Engineer: An antibody binding a loop-rich surface has to shield greasy side chains from water while finding partners for the polar groups it buries. That is the problem at this site on a cystatin fetuin-A-type domain of mouse alpha-2-HS-glycoprotein.

The target sequence is: KLCPRCPLLTPFNDTNVVHTVNTALAAFNTQNNGTYFKLVEISRAQNVPLPVSTLVEFVIAATDCTAKEVTDPAKCNLLAEKQHGFCKANLMHNLGGEEVSVACKLF

The starting antibody Fv is: VH: QVQLVQSGAEVKKPGASVKVSCKASGYTFTDSYIHWVRQAPGQGLEWMGYINNRKGDTKYNEKFRGKATMTSDTSASTAYMELSSLRSDDTAVYYCARVLIGENKMDYWGQGTTVTVSS VL: DIVMTQSPSTLSASVGDRVTITCKASQDISFFLAWYQQKPGKAPKLLISDASTLQSGVPSRFSGSGSGTEFTLTISSLQPDDFATYFCQQSAKLPATFGQGTKLEIK

This is the structural model for those sequences.
Amino acid sequence: KLCPRCPLLTPFNDTNVVHTVNTALAAFNTQNNGTYFKLVEISRAQNVPLPVSTLVEFVIAATDCTAKEVTDPAKCNLLAEKQHGFCKANLMHNLGGEEVSVACKLF
Amino acid sequence: QVQLVQSGAEVKKPGASVKVSCKASGYTFTDSYIHWVRQAPGQGLEWMGYINNRKGDTKYNEKFRGKATMTSDTSASTAYMELSSLRSDDTAVYYCARVLIGENKMDYWGQGTTVTVSS
Amino acid sequence: DIVMTQSPSTLSASVGDRVTITCKASQDISFFLAWYQQKPGKAPKLLISDASTLQSGVPSRFSGSGSGTEFTLTISSLQPDDFATYFCQQSAKLPATFGQGTKLEIK
């Protein structure tokens, strides 16, 4: 059965998926005035045909950087700690541009 | 009172460039996108793309990628669209229109700028 | 790209008539449809957003309905000021696309 509004599972290397994860993580780090987090892995990705958007679920982990002070993310090292996060995010495209929503649970 | 005022009509030869301006007033310019829409003589409306006046990022209808370049000057509350390598089929009225960030409607339009390309 | 098809292309009517203009989308656009009025030499004017939401300052004789792929604009009692060309526009998926227009003329 075709479902024209249903999400479609999407490869994790898809351009929209990668862009969505990067945009969402940047937004989370901007909102979070504490530890800078890096992507560990993408666990689910779907392109949504209507409204056109990309849904992602991904795991993040704390680094030795702070979110406000990071200038070169490549120099931030993942901590050996178990400070991880699980994030769900949505990136939508319309006349009002790209709008990202992200929610992460830290544990 | 929200207003978008566009630059005046242009007559150009094939191969030339034109830069159309769209000056906004009556609201905070950086709370908005400026979209560009063209209308060829006797034809319908065609979406060309937008610029985010806060971040400066753009999105183009693929048909106009390489043809149109959209910029904005936040200190002047003005958006610009430059059309390069003009051809006779670029003859049209070009409109700017406002979309507030987070909204999905073109609520205010400029008066239009007629660009005529002829030999 | 989503193709928007309007019918009729031209409509002749008299003052006081009830008129209906139809817009059909080539794929499901939910309710992300707008209606515009354009008079010769003038910019389009937004009448209705989100299929049925009347814009401020637009007379209540204008109404919109529909969802999915079929939408209508209705003018309940036509006035002299209403003779114009009407366009529908989808904003569910970029590039935004417009119908070809319906010219409403005096009979």
């Amino acid at each position: 059965k075709l479902c024209p509004r249903c999400p479609l599972l999407t490869p994790f290397n898809d351009t929209n998926v990668v862009h969505t994860v990067n945009t969402a993580l940047a937004a989370f780090n901007t909102q979070n005035n504490g530890t800078y987090f890096k992507l560990v892995e993408i666990s689910r990705a779907q392109n949504v045909p209507l409204p056109v958007s990309t849904l992602v679920e991904f795991v993040i982990a704390a680094t030795d950087c702070t979110a406000k002070e990071v200038t070169d993310p490549a120099k931030c090292n993942l901590l050996a700690e178990k400070q991880h996060g699980f994030c769900k995010a949505n990136l939508m495209h319309n006349l009002g541009g790209e709008e990202v929503s992200v929610a992460c649970k830290l544990f | 009172q929200v207003q978008l005022v566009q630059s005046g009509a242009e007559v150009k030869k094939p191969g030339a460039s034109v830069k159309v301006s769209c000056k906004a007033s009556g609201y905070t310019f950086t709370d908005s996108y400026i979209h560009w829409v063209r209308q060829a003589p006797g034809q319908g409306l065609e979406w060309m793309g937008y610029i985010n006046n806060r971040k400066g990022d753009t999105k183009y209808n693929e048909k106009f990628r390489g043809k149109a370049t959209m910029t904005s000057d936040t200190s002047a509350s003005t958006a610009y669209m430059e059309l390069s390598s003009l051809r006779s089929d670029d003859t049209a009225v070009y409109y700017c229109a406002r979309v507030l960030i987070g909204e999905n409607k073109m609520d205010y339009w400029g008066q239009g700028t007629t660009v005529t390309v002829s030999s | 790209d989503i193709v928007m098809t309007q019918s009729p292309s031209t409509l002749s009517a008299s003052v006081g008539d009830r008129v209906t203009i139809t817009c059909k989308a080539s794929q499901d656009i939910s309710f992300f449809l707008a209606w515009y009025q354009q008079k010769p030499g003038k910019a389009p004017k937004l009448l209705i957003s989100d299929a049925s939401t009347l814009q401020s300052g637009v007379p209540s004789r204008f109404s919109g309905s529909g969802s999915g792929t079929e939408f209508t604009l209705t003018i309940s009692s036509l006035q002299p000021d209403d003779f114009a060309t009407y366009f529908c526009q989808q904003s569910a998926k970029l590039p935004a696309t417009f119908g070809q227009g319906t010219k409403l003329e005096i009979k």

Analyst: Every structure and binding effect we discuss is computed, not measured. H: and L: mark the binder's heavy and light chains, and target residues have no prefix. Numbering runs sequentially along each chain. We compare each variant with the reference, the best design so far. Initially that is the starting Fv, which has no reliable placement on the target.

Engineer: Is binding impaired by H:Tyr33 to Phe, H:Asn52 to Asp and H:Gly102 to Asn?

Analyst: No, it's predicted to be preserved. These substitutions span all three heavy-chain binding loops, CDR-H1, CDR-H2 and CDR-H3 respectively. Neither design docks convincingly, so there are no contacts to compare, and the reference stays.

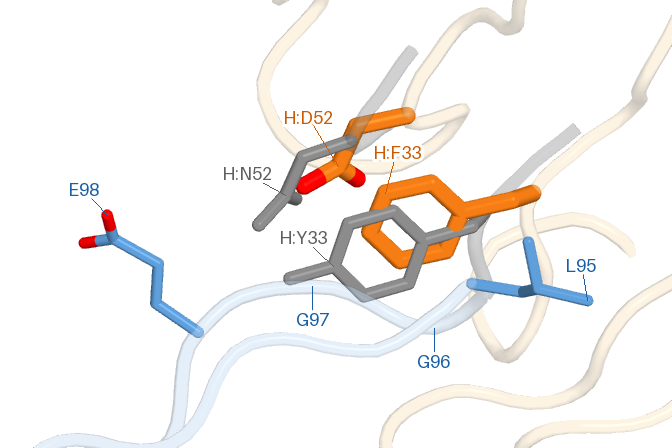
H:Tyr33 to Phe and H:Asn52 to Asp are shown with Leu95 through Glu98, with old side chains gray, new ones orange and target residues blue. Here and below, any dashes link polar atoms that lie close in one sampled model; the discussion ignores those that don't recur across predictions.

Engineer: Does affinity improve with H:Tyr33 to Phe, H:Ile101 to Lys and H:Gly102 to Asn?

Analyst: No, predicted affinity is steady. Adding a positive charge and an amide to CDR-H3 leaves the placement unresolved, and nothing is carried forward.

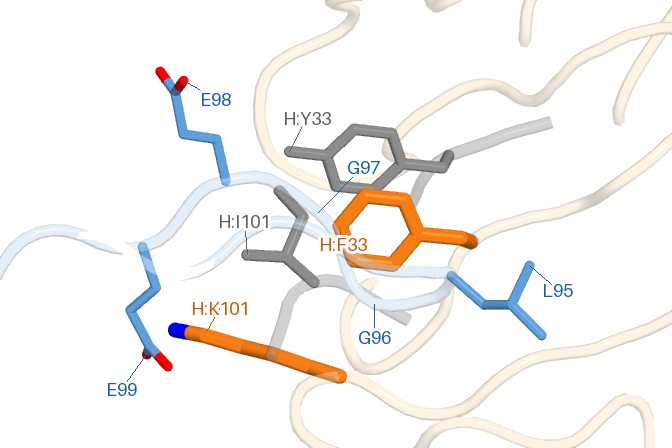
H:Tyr33 to Phe and H:Ile101 to Lys appear with target residues Leu95 through Glu99.

Engineer: Would H:Tyr33 to Phe, H:Glu103 to Gln and H:Asn104 to Asp make it bind any differently from the reference?

Analyst: Yes, more weakly, by prediction, so they are dropped. They remove a hydroxyl and shift a negative charge along CDR-H3, but without a dependable structure the cause is unclear.

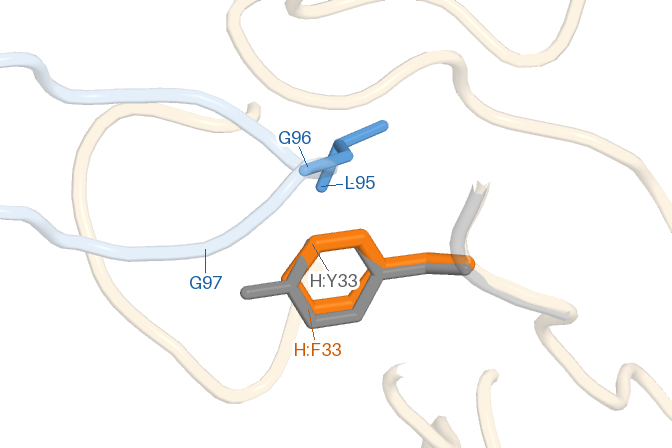
H:Tyr33 to Phe is shown with target Leu95, Gly96 and Gly97, the old binder overlaid on the new pose.

Engineer: Do H:Tyr50 to Gln, H:Gly102 to Tyr and L:Ser30 to Trp push affinity up or down?

Analyst: Down, in the predictions. CDR-H2 loses an aromatic side chain while CDR-H3 and CDR-L1 each gain one. No trustworthy contacts explain the decline, and the starting Fv remains the reference.

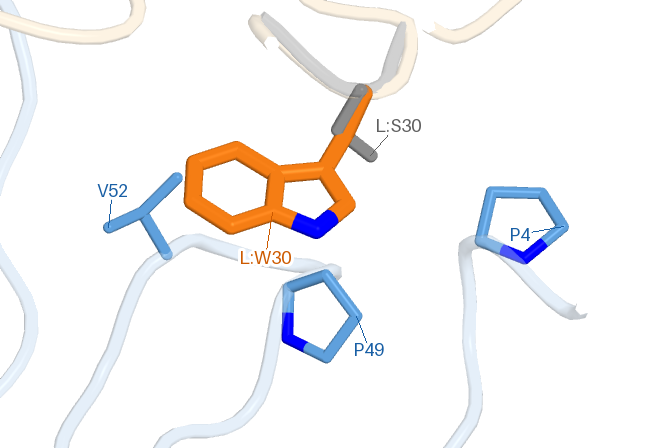
L:Ser30 to Trp is shown with target Pro4, Pro49 and Val52, the old binder overlaid on the new pose.

Engineer: Explain what H:Ile101 to Pro, H:Gly102 to Lys and L:Phe32 to Tyr do to binding.

Analyst: They enhance predicted binding, and a credible pose emerges. In CDR-H3, H:Pro101 grazes Gly96, while H:Lys102 makes a backbone-to-backbone hydrogen bond with Gly96 and rests against Glu99. In CDR-L1, L:Tyr32 lies against Leu50 and Pro51.

Adding proline and removing glycine both restrict a backbone, which may hold CDR-H3 in a useful shape, and lysine suits an acidic neighbour. No substitution can be credited alone; all three enter the new reference.

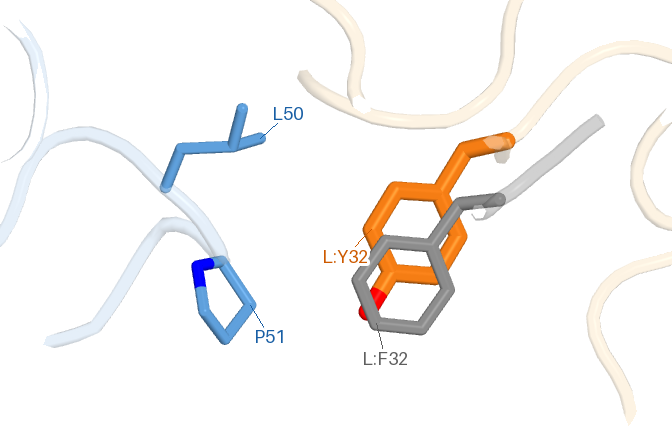
L:Phe32 to Tyr appears with target Leu50 and Pro51.

Engineer: Assume L:Phe31 to Lys is introduced. Is binding predicted to drop?

Analyst: No, it's predicted to stay level. Neither side chain at this CDR-L1 position touches the target consistently, which may explain the tolerance. Elsewhere, the H:Lys102 backbone gains a hydrogen bond to Glu99, while some contacts with His93 and Leu50 lapse. The reference is unchanged.

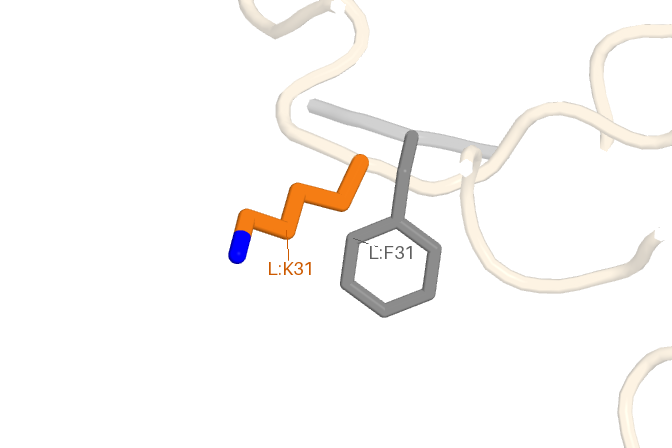
L:Phe31 to Lys is shown with no target residue near enough to draw.

Engineer: Is binding impaired by H:Tyr33 to Gln, H:Lys102 to His and H:Glu103 to Gln?

Analyst: Yes, it's predicted to be impaired. H:Gln33 keeps tyrosine's hydrogen bond to the Gly96 backbone but loses its contact with Gly97. H:His102 still meets Glu99, yet both altered CDR-H3 positions lose their backbone hydrogen bonds with Gly96. Contacts with His93 and Asn94 also go, although L:Leu94 reaches Leu95. A looser hold on this target loop is a plausible cause, and the variant is set aside.

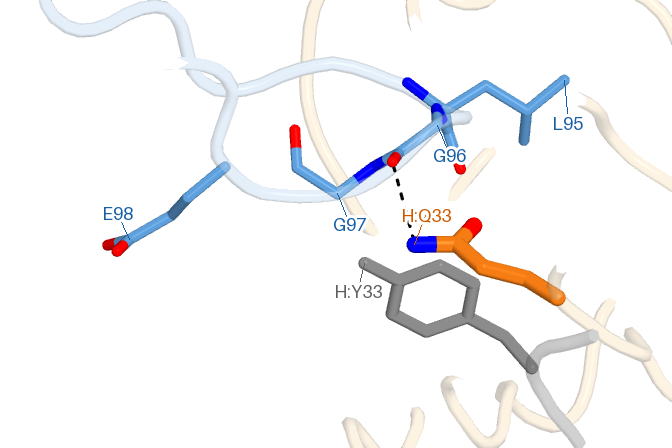
H:Tyr33 to Gln appears with target residues Leu95 through Glu98.

Engineer: Tell me whether H:Tyr50 to His, H:Lys105 to Tyr and L:Lys93 to Val improve affinity.

Analyst: No, computed affinity drops. H:Tyr50 hydrogen-bonds to His93 and leans on Gly97, whereas the shorter histidine only skims the loop. In CDR-L3, valine retains little of L:Lys93's contact with Val52, and either residue at H:105 scarcely reaches Leu95. Other packing on His93 and Leu95 is lost too, perhaps outweighing a new salt bridge from H:Lys102 to Glu99. The reference stands.

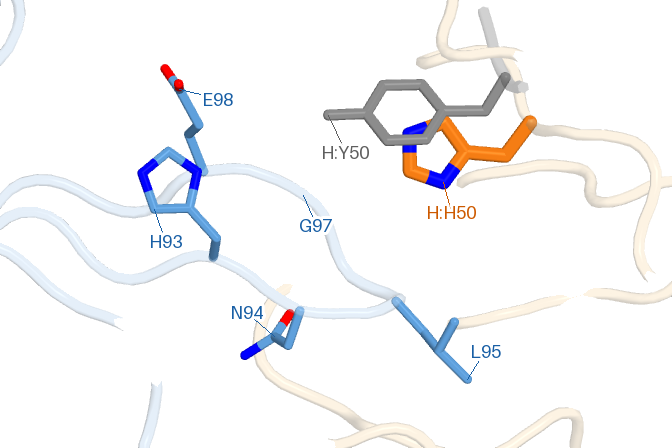
H:Tyr50 to His appears with target His93, Asn94, Leu95, Gly97 and Glu98.

Engineer: Would binding differ with H:Lys102 to His, H:Lys105 to Tyr and L:Ser30 to Glu?

Analyst: Yes, it's expected to be weaker, and the placement becomes uncertain. In the reference, H:Lys102 engages Gly96 and Glu99, H:Lys105 brushes Leu95, and L:Ser30 sits against Leu50. Removing two positive charges and adding a negative one may suit a site containing Glu98 and Glu99 poorly. None of these is kept.

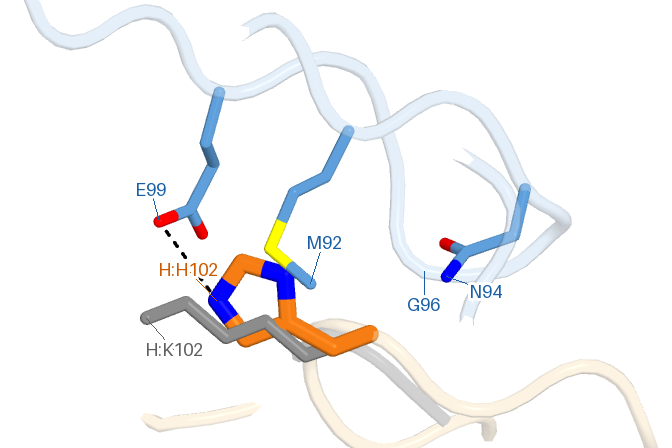
H:Lys102 to His is shown with target Met92, Asn94, Gly96 and Glu99, the old binder overlaid on the new pose.

Engineer: In your view, does H:Tyr33 to Phe alone push affinity up or down?

Analyst: Neither direction, it seems from the prediction. The ring still covers Gly96 and Gly97, but the hydrogen bond to the Gly96 backbone disappears, as do H:Asn104's packing on Leu95 and L:Leu94's on Asn94. The hydroxyl looks dispensable, possibly because bonding to the target only repays the cost of leaving water. The reference keeps tyrosine.

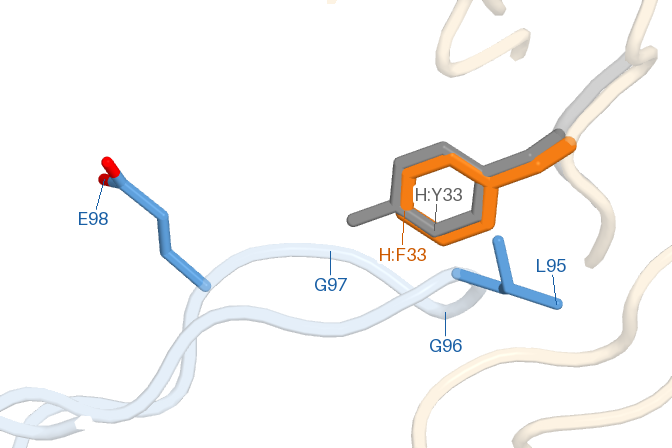
H:Tyr33 to Phe appears with target residues Leu95 through Glu98.

Engineer: Explain what L:Leu94 to His does to binding.

Analyst: It leaves modelled binding about unchanged. This CDR-L3 leucine nestles against His93 and Asn94, whereas histidine finds no lasting contact. H:Tyr50 and H:Lys59 also lose contacts with His93, and H:Asn104 with Asn94. Those losses don't account for a level result. The substitution isn't adopted.

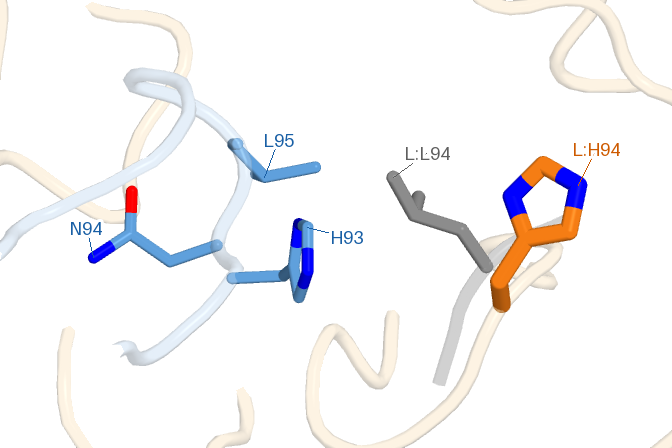
L:Leu94 to His appears with target His93, Asn94 and Leu95.

Engineer: Suppose we have H:Pro101 to Ile, L:Ile29 to Val and L:Tyr32 to Phe. Is binding predicted to drop?

Analyst: Yes, it's predicted to drop, and the binder no longer has a well-defined position. Two substitutions restore starting residues. In the reference, H:Pro101 and L:Ile29 only graze Gly96 and Leu50 respectively, while L:Tyr32 covers Leu50 and Pro51. Proline's stiffness or tyrosine's hydroxyl may matter, but their effects can't be separated from each other or from the valine's. The reference holds.

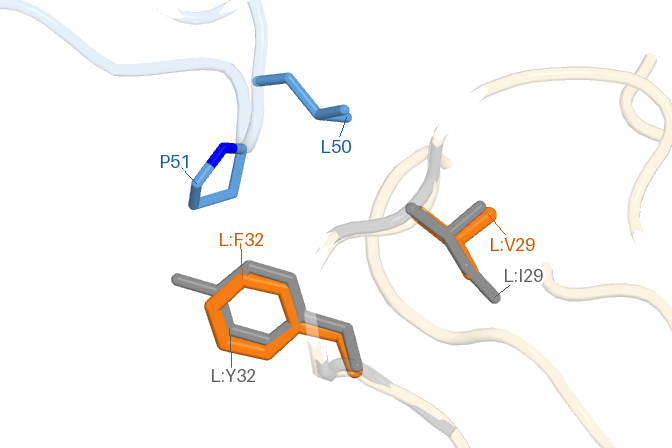
L:Tyr32 to Phe and L:Ile29 to Val are shown with target Leu50 and Pro51, the old binder overlaid on the new pose.

Engineer: Is binding impaired by H:Tyr33 to Leu?

Analyst: Not at all; it's predicted to be enhanced. Leucine stays against Gly96, giving up the hydrogen bond and the Gly97 contact. Elsewhere, H:Lys55 gains a hydrogen bond to the Glu98 backbone, and H:Glu103 loses its backbone bond with Gly96.

Since phenylalanine is neutral here, removing the hydroxyl isn't enough. I infer that a smaller nonpolar side chain lets the target loop settle more favorably against the heavy chain. H:Leu33 joins the reference.

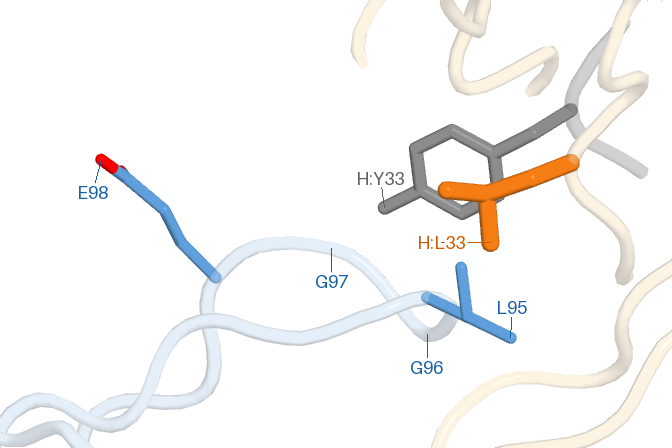
H:Tyr33 to Leu appears with target residues Leu95 through Glu98.

Engineer: Do H:Lys59 to Ser, H:Met106 to Phe and L:Thr53 to Lys improve affinity?

Analyst: Yes, predicted affinity improves slightly. In CDR-H2, serine keeps just a trace of lysine's contact with His93. In CDR-H3, H:Phe106 presses on Leu95 as methionine does, while L:53 in CDR-L2 has no persistent contact either way. A rigid ring may seat Leu95 better, though this variant doesn't isolate that effect. All three pass into the reference.

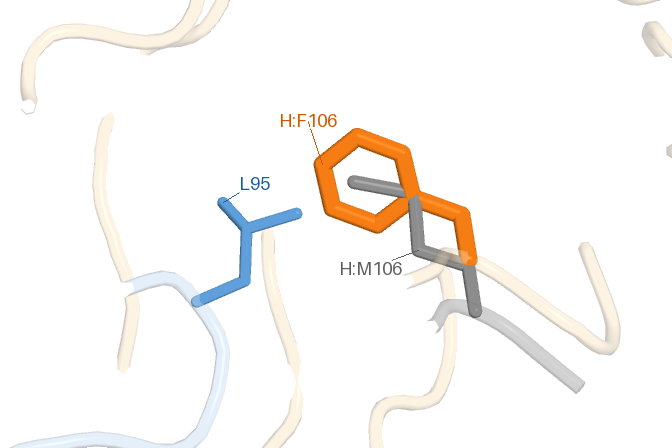
H:Met106 to Phe appears with target Leu95.

Engineer: Would H:Pro101 to Phe, L:Tyr32 to Met and L:Ala92 to Val change how it binds?

Analyst: Yes, it's modelled to bind more weakly. H:Phe101, like proline, hardly meets Gly96. L:Val92 in CDR-L3 makes fuller contact with Leu50 than alanine does, and L:Leu94 reaches Leu95, but L:Met32 loses tyrosine's hold on Leu50 and Pro51. H:Lys55's bond to Glu98 and H:Asn104's packing on Asn94 vanish too, along with a potentially repulsive approach of H:Asp57 to Glu98. This again suggests that H:Pro101, L:Tyr32 or both matter, and the reference retains them.

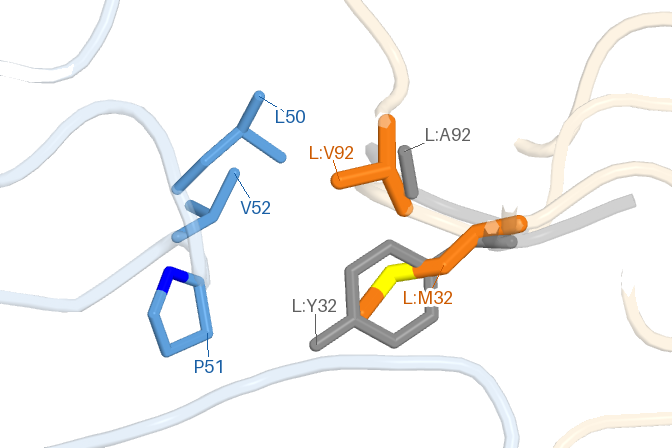
L:Ala92 to Val and L:Tyr32 to Met appear with target Leu50, Pro51 and Val52.

Engineer: Which way does H:His35 to Tyr push affinity?

Analyst: Down, and the predicted fall is large. This CDR-H1 histidine both touches Leu95 and hydrogen-bonds to its backbone. With tyrosine, no convincing complex emerges. The longer side chain probably crowds Leu95 and can't reproduce the bond's geometry, so histidine stays.

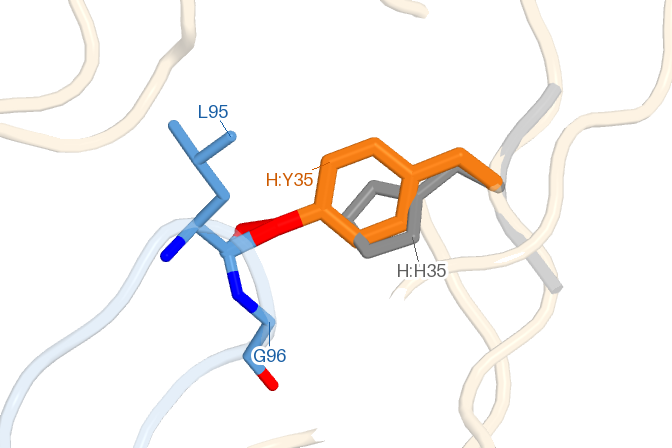
H:His35 to Tyr is shown with target Leu95 and Gly96, the old binder overlaid on the new pose.

Engineer: Explain what H:Tyr50 to Thr, H:Val99 to Tyr and L:Lys93 to Tyr do to binding.

Analyst: They severely impair predicted binding and leave the docking unresolved. In the reference, H:Tyr50 hydrogen-bonds to His93 and lies against it and Gly97, H:Val99 in CDR-H3 meets Leu95, and L:Lys93 meets Val52. Threonine may be too short and the new tyrosines too bulky, but the blame can't be apportioned. The variant is discarded.

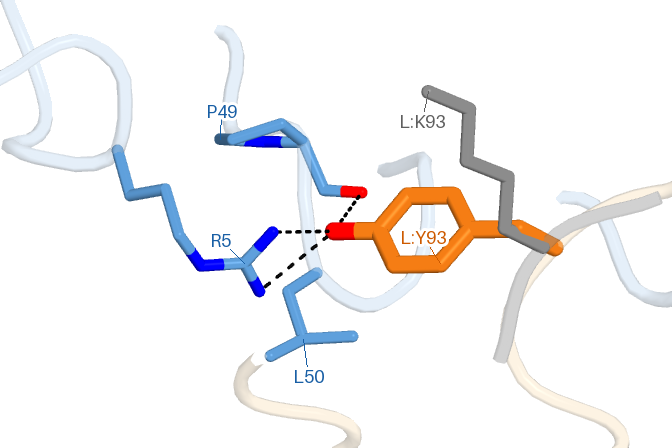
L:Lys93 to Tyr is shown with target Arg5, Pro49 and Leu50, the old binder overlaid on the new pose.

Engineer: Which design comes out best overall?

Analyst: The one carrying H:Tyr33 to Leu, H:Lys59 to Ser, H:Ile101 to Pro, H:Gly102 to Lys, H:Met106 to Phe, L:Phe32 to Tyr and L:Thr53 to Lys. It's predicted to bind far better than the start, with moderate confidence in the modelled interface.

Its sequence is: VH: QVQLVQSGAEVKKPGASVKVSCKASGYTFTDSLIHWVRQAPGQGLEWMGYINNRKGDTSYNEKFRGKATMTSDTSASTAYMELSSLRSDDTAVYYCARVLPKENKFDYWGQGTTVTVSS VL: DIVMTQSPSTLSASVGDRVTITCKASQDISFYLAWYQQKPGKAPKLLISDASKLQSGVPSRFSGSGSGTEFTLTISSLQPDDFATYFCQQSAKLPATFGQGTKLEIK

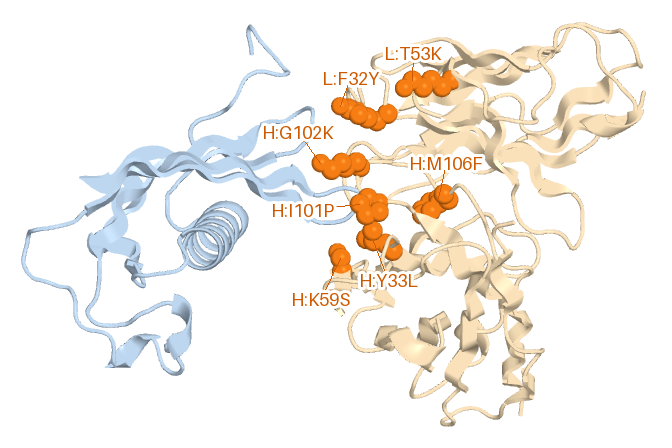
The whole final complex shows the target in pale blue and the binder in pale orange, with side chains that differ from the start as orange spheres.

Engineer: What does this target want from a binder?

Analyst: The predictions favor a snug pocket around Leu95, lined by nonpolar H:Val99 and H:Phe106 and small L:Ser91, with H:His35 and H:Asn104 hydrogen-bonding to its backbone. Beside Gly96, they prefer leucine to tyrosine or phenylalanine at H:33.

They also favor H:Pro101, H:Lys102 and L:Tyr32 as a set: a presumably stiffer CDR-H3, a positive charge that forms a salt bridge with Glu99 in the final model, and a ring over Leu50 and Pro51. Around the rim, H:Tyr50 bonds to His93, H:Lys55 bonds to the Glu98 backbone, L:Asp28 pairs with Arg5, and L:Lys93 reaches Val52, though no variant isolates their contributions.

The clearest thing to avoid is tyrosine at H:35, where it probably crowds the pocket. Combinations that shorten H:Tyr50, put histidine at H:102, or replace H:Pro101 and L:Tyr32 together are also predicted to weaken binding.